# Binder substitutions against an HTH gntR-type domain-containing protein

The target was an HTH gntR-type domain-containing protein from Peptostreptococcaceae.

Target sequence: MNNVKTDIAYSEIKRKIIHWELAPLSDISEDALQKELDISRTPIREAIKRLEQEGFVYIYPRKGTIVSEITSNLIKSVFEIREVNEPYIFKKNIDKIPRQWLIEMKNNFLKAPKNLDCNKIKRYYIDLDRNLHTTVIKSSDNVFLVNMLMIIYDHDQRIRINISTNDLNYENTIQEHIDIIDAMLLRDIDKVEKIVTKHIRQAKDTAIKNLLL

Starting minibinder: RTVTMTVEDFLRNFRGSSIENPDGDDNVLTFFMWLRDDDGDKMYLFTVTARRNDDGTVDITATVWPSDDGDDDPDDITVTIDVSDEVKRHGF

All structures and binding effects described here were computed, and only experiments could confirm them.

## Arg15Asn, Leu45Glu and Asp68Tyr

The binder substitutions Arg15Asn, Leu45Glu and Asp68Tyr were predicted to be very harmful relative to the starting design, the first incumbent. Arg15 had formed a salt bridge with target Glu12, Leu45 had rested against target Pro98, Trp101 and Thr135, and Asp68 had paired with target Arg99 and Arg187. The candidate had no reliable pose, perhaps because it lost charge pairs while placing a carboxylate on a largely nonpolar patch.

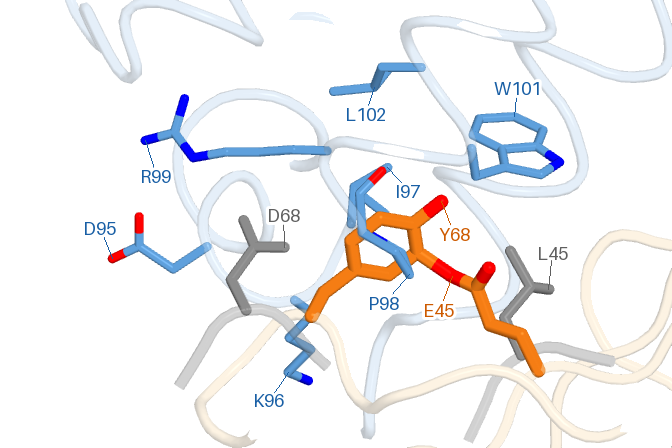
Asp68Tyr and Leu45Glu are overlaid on the earlier pose near target Pro98, Arg99 and Trp101, with old side chains gray, new ones orange and target residues blue. Each close-up shows one of several predicted models, with close polar atoms joined by dashes; the discussion ignores those that don't recur across predictions.

## Trp34Thr

Trp34Thr alone brought a large predicted loss. From the binder's second strand, Trp34 had contacted target Lys96, Ile97, Thr135, Lys138 and Ser139 and hydrogen-bonded to the Thr135 backbone. No dependable pose remained, probably because threonine was too small to replace the indole ring.

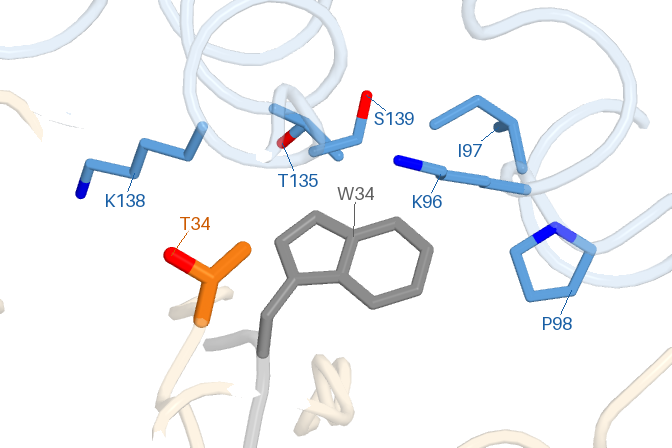
Trp34Thr is shown with target Lys96, Ile97, Thr135 and Lys138.

## Trp34Lys

Trp34Lys was predicted to diminish binding sharply, and the placement was again uncertain. Lysine offered length and a hydrogen-bond donor, but no broad, flat face, suggesting that reach alone was insufficient here.

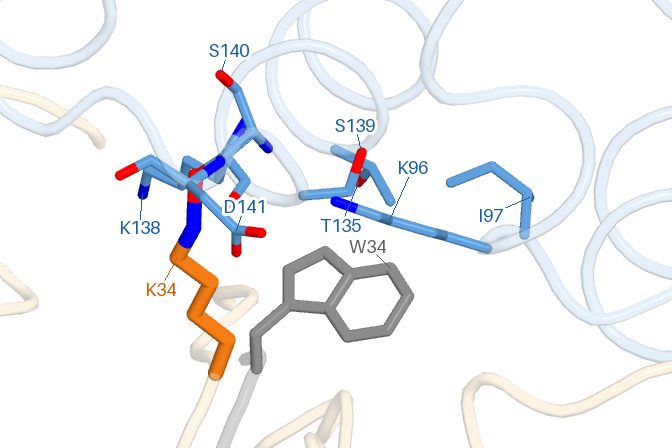
Trp34Lys is shown with target Lys96, Thr135, Lys138 and Ser139.

## Ile19Tyr, Leu45Arg and Glu86Gly

Together, Ile19Tyr, Leu45Arg and Glu86Gly were predicted to be strongly harmful. Ile19 had lacked a stable contact, and Glu86 had only grazed target Val4. A charge replacing the well-packed Leu45 was therefore the likeliest cause, although no credible pose emerged to confirm this.

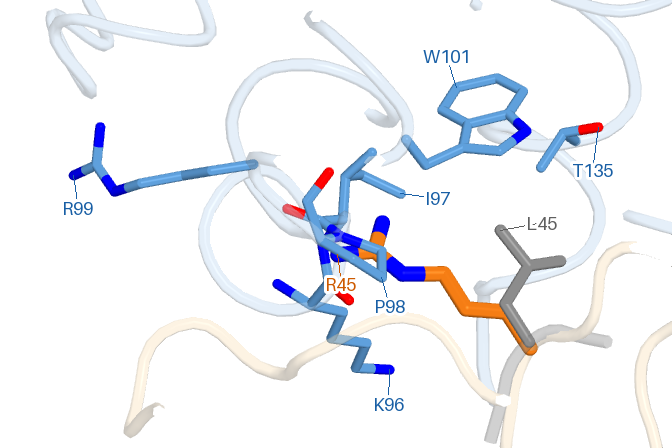
Leu45Arg is overlaid on the earlier pose beside target Pro98, Trp101 and Thr135.

## Glu20Arg, Phe32Val and Leu45His

Combining Glu20Arg, Phe32Val and Leu45His gave a large predicted loss and no trustworthy pose. Glu20 had been peripheral, but Phe32 had lain against target Trp101, Met105 and Asn131. Shrinking it while making position 45 more polar may have undermined the packing around that tryptophan.

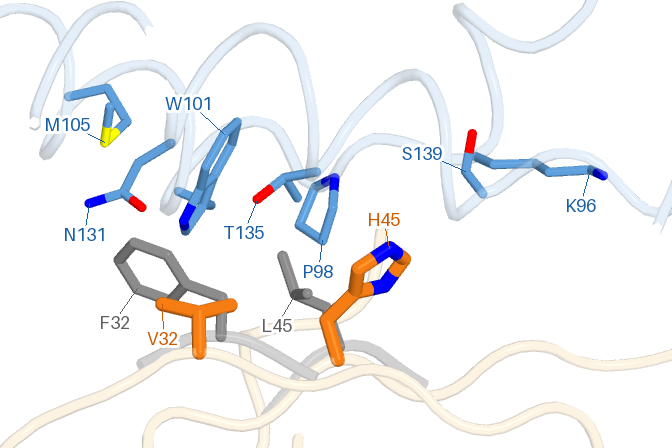
Leu45His and Phe32Val are overlaid on the earlier pose near target Trp101, Met105 and Thr135.

## Ile19Thr

Ile19Thr was predicted to be helpful, and this candidate became the incumbent. Where isoleucine had made no lasting contact, the loop's new threonine brushed target Asp127. Elsewhere, binder Pro66 settled against target Gln100. A smaller, polar residue may have suited the loop, but these modest changes did not fully explain the gain.

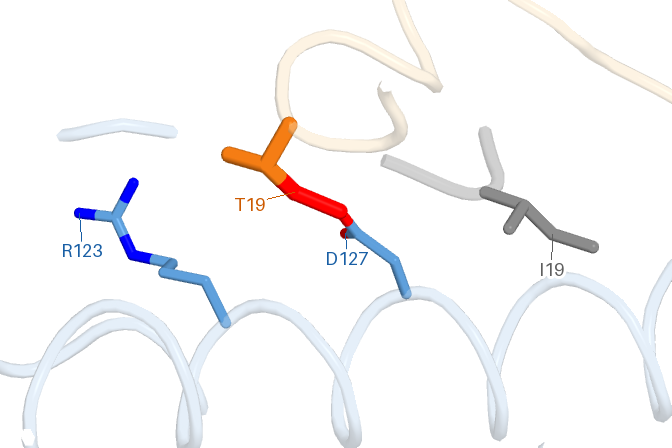
Ile19Thr is shown near target Arg123 and Asp127, with the old binder overlaid on the new pose.

## Glu8Asn, Asp68Met and Val87Leu

Glu8Asn, Asp68Met and Val87Leu were predicted to diminish binding greatly. Positions 8 and 87 made no consistent contact before or after. Met68 lay against target Asp95 and Arg187 but could not reproduce the aspartate's salt bridges to Arg99 and Arg187, a plausible source of the loss. The pose shifted, and binder Pro66 left target Gln100.

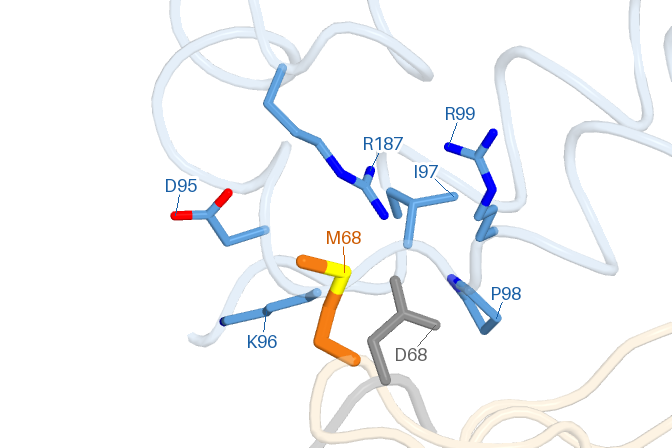
Asp68Met is shown with target Asp95, Arg99 and Arg187.

## Leu45Phe, Glu86Asp and Arg89Asn

A large predicted loss followed Leu45Phe, Glu86Asp and Arg89Asn. Of the replaced residues, only Leu45 had steadily engaged the target. Phenylalanine preserved its nonpolar character but may have been an awkward fit; without a reliable pose, this remained conjecture.

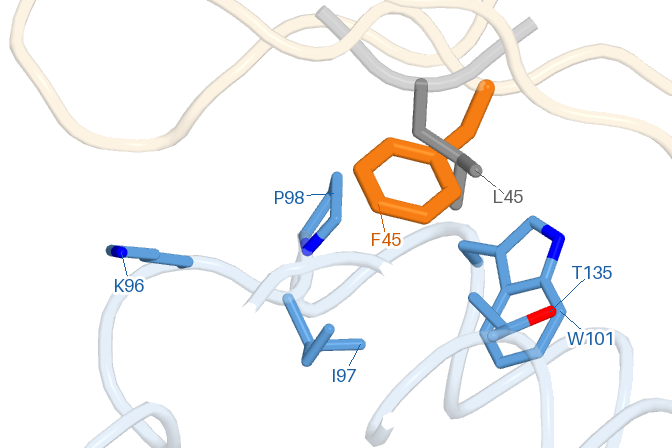
Leu45Phe is shown with target Pro98, Trp101 and Thr135.

## Phe14Arg, Arg15Phe and Val64Ala

Phe14Arg, Arg15Phe and Val64Ala were predicted to boost binding and were carried forward. In the binder's first helix, Phe14 had lacked a stable partner, whereas Arg14 hydrogen-bonded to target Ser11 and formed a salt bridge with Glu12, despite lying near the like-charged target Arg15. Position 15 exchanged contact with target Ser11 for packing against target Lys14, Arg15 and Ile18.

Position 64 stayed unengaged, while binder Glu86 gained a salt bridge to target Lys5. The exchange of charge and ring seemed to match the target helix better, though no substitution was tested alone.

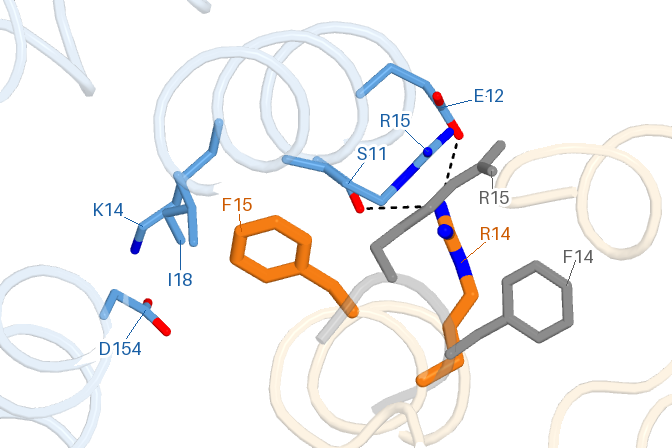
Arg15Phe and Phe14Arg are shown with target Ser11, Glu12, Lys14, Arg15 and Ile18.

## Leu11Met, Glu20Lys and Leu45Phe

Leu11Met, Glu20Lys and Leu45Phe were predicted to be harmful. Position 11 moved from target Asp7 to Ile8, and position 20 lost a faint contact with target Lys120. Phe45 kept leucine's partners, but binder Phe32 lost target Met105, and binder Asp68 lost its hydrogen bond to the target Arg99 backbone. The larger ring may have disturbed nearby contacts.

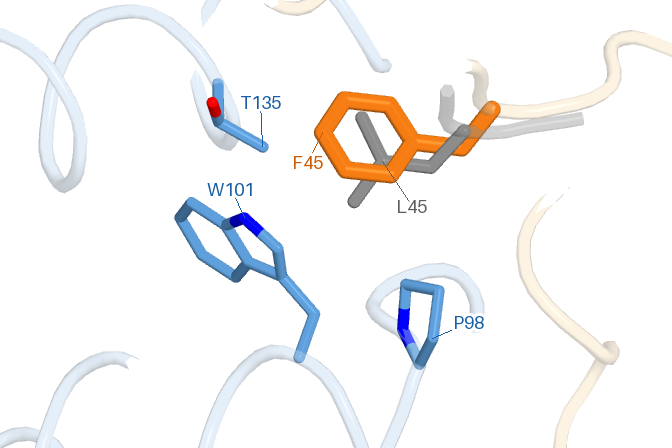
Leu45Phe is shown against target Pro98, Trp101 and Thr135.

## Leu11Arg, Ser17Asp and Thr19Ser

Leu11Arg, Ser17Asp and Thr19Ser produced a predicted loss. Arg11 gave up leucine's packing on target Asp7 for glancing contacts, and positions 17 and 19 lost their light touch on target Asn131. Binder Phe15 moved from target Arg15 toward Thr134, Thr135 and Lys138. This apparently failed to offset the broken hydrogen bond from binder Asn13 to target Lys138 and the lost salt bridge from binder Arg14 to target Glu12.

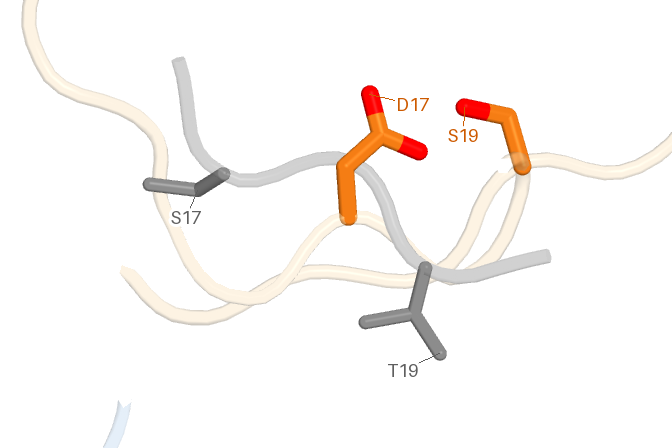
Thr19Ser and Ser17Asp are shown with the old binder overlaid on the new pose and no target residue close enough to draw.

## Leu11Phe, Arg14Ser and Arg36Glu

Leu11Phe, Arg14Ser and Arg36Glu were predicted to be severely harmful. All three positions disengaged, giving up packing on target Asp7 and salt bridges to target Glu12 and Asp141, respectively. Glu36 may also have been repelled by Asp141. The pose shifted, separating binder Phe15 from target Arg15 and binder Glu86 from target Lys5.

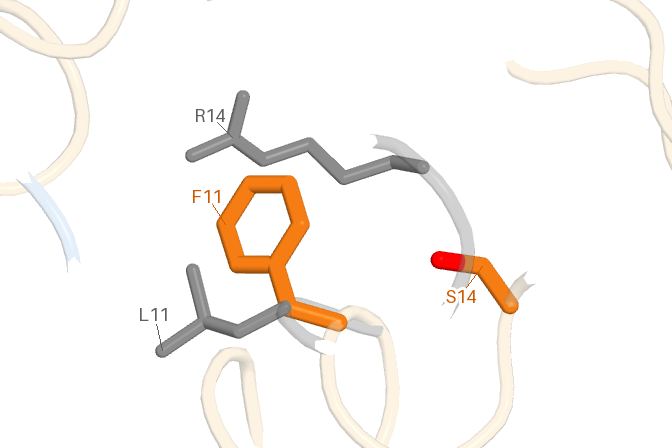
Arg14Ser and Leu11Phe are shown with the old binder overlaid on the new pose and no target residue within drawing range.

## Ser18Pro, Leu45Ile and Gly91Ala

Ser18Pro, Leu45Ile and Gly91Ala were predicted to be harmless but offered no clear gain, so the incumbent stayed. Ile45 retained target Pro98, Trp101 and Thr135, consistent with a preference for leucine-sized aliphatic groups. Pro18 skimmed target Asp127 as serine had. Position 91 lost its backbone hydrogen bond to target Glu12, and binder Trp34 and Trp65 lost target Lys96 and Pro98, respectively, at little apparent cost.

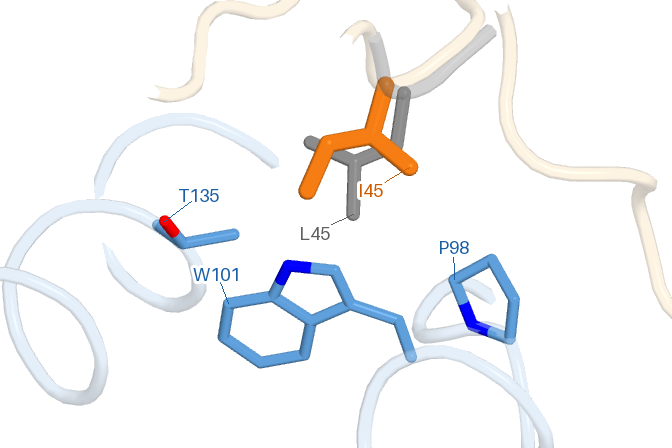
Leu45Ile is shown with target Pro98, Trp101 and Thr135.

## Asn13Trp, Trp34Arg and Asp68Glu

With Asn13Trp, Trp34Arg and Asp68Glu came a large predicted loss and an unresolved pose. The candidate removed the asparagine that bonded to target Lys138 and lengthened the acid facing target Arg99 and Arg187. Losing Trp34 might have been enough, given the earlier single substitutions there.

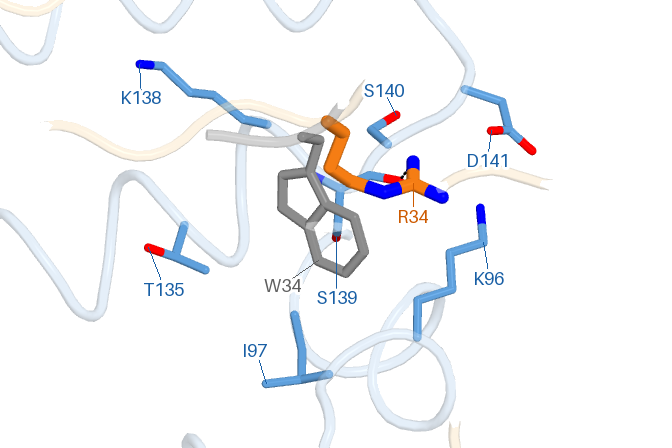
Trp34Arg is shown with target Lys96, Thr135, Lys138 and Asp141.

## Val7Glu, Gly16Ser and Thr19Pro

Val7Glu, Gly16Ser and Thr19Pro yielded a predicted gain and a new incumbent. Gly16 had only skirted target Arg130 and Gln157, whereas Ser16 hydrogen-bonded to target Lys138 and, through its backbone, to Arg130. Glu7 made a new, faint contact with target Val4, while Pro19 gave up threonine's marginal contacts.

Binder Ser18 gained a hydrogen bond to target Asp127, and binder Phe15 packed against target Glu12, which binder Arg14 no longer bridged. The new hydrogen bonds plausibly drove the gain, perhaps aided by proline stiffening the loop, but the contributions could not be separated.

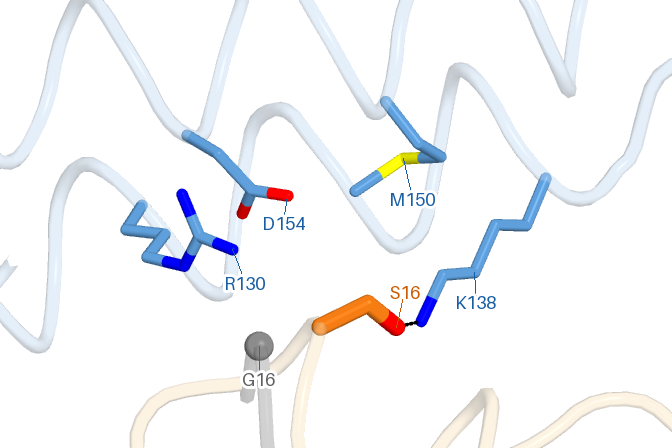
Gly16Ser is shown with target Arg130, Lys138, Met150 and Asp154.

## Ser17Thr, Leu45Lys and Glu86Asn

Ser17Thr, Leu45Lys and Glu86Asn were predicted to diminish binding markedly, leaving no convincing pose. Ser17 had made only slight contacts, but Glu86 had paired with target Lys5 and packed on Ile8. Removing that acid and again charging position 45 could both have contributed.

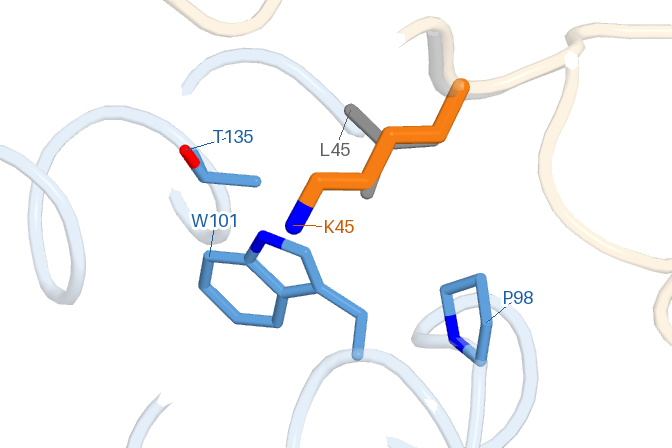
Leu45Lys is overlaid on the earlier pose beside target Pro98, Trp101 and Thr135.

## What the predictions favored

The best design carried Val7Glu, Phe14Arg, Arg15Phe, Gly16Ser, Ile19Pro (by way of threonine) and Val64Ala, a large predicted gain over the start.

Final minibinder: RTVTMTEEDFLRNRFSSSPENPDGDDNVLTFFMWLRDDDGDKMYLFTVTARRNDDGTVDITATAWPSDDGDDDPDDITVTIDVSDEVKRHGF

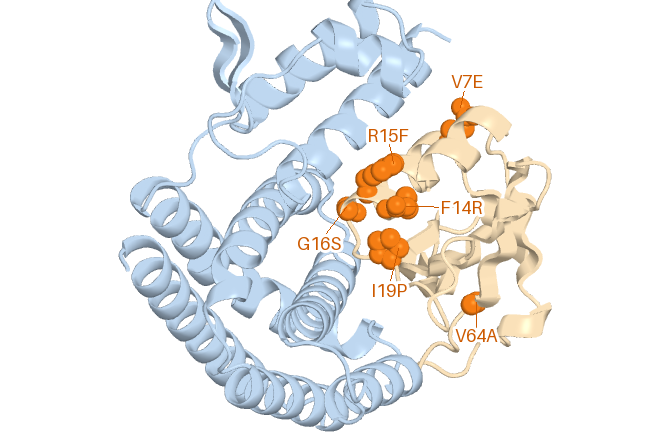
The final complex shows the target in pale blue, the binder in pale orange and side chains differing from the start as orange spheres.

The predictions favored a nonpolar core, with binder Phe32, Leu45 and Trp65 around target Trp101 and binder Trp34 against target Ile97 and Thr135. The evidence was clearest for tryptophan at position 34. Position 45 appeared to need leucine or isoleucine, although it was never varied alone.

Around this core, the models favored complementary charges: binder Asp68 with target Arg99 and Arg187, binder Arg36 with target Asp141, and binder Glu86 with target Lys5. Small polar side chains at binder positions 13, 16 and 18 supplied hydrogen bonds to target Lys138 and Asp127, while binder Leu11 and Phe15 packed along the target helix bearing Asp7 and Arg15. The predictions argued against replacing Trp34, placing charged, polar or aromatic groups at position 45, and removing the flanking charges.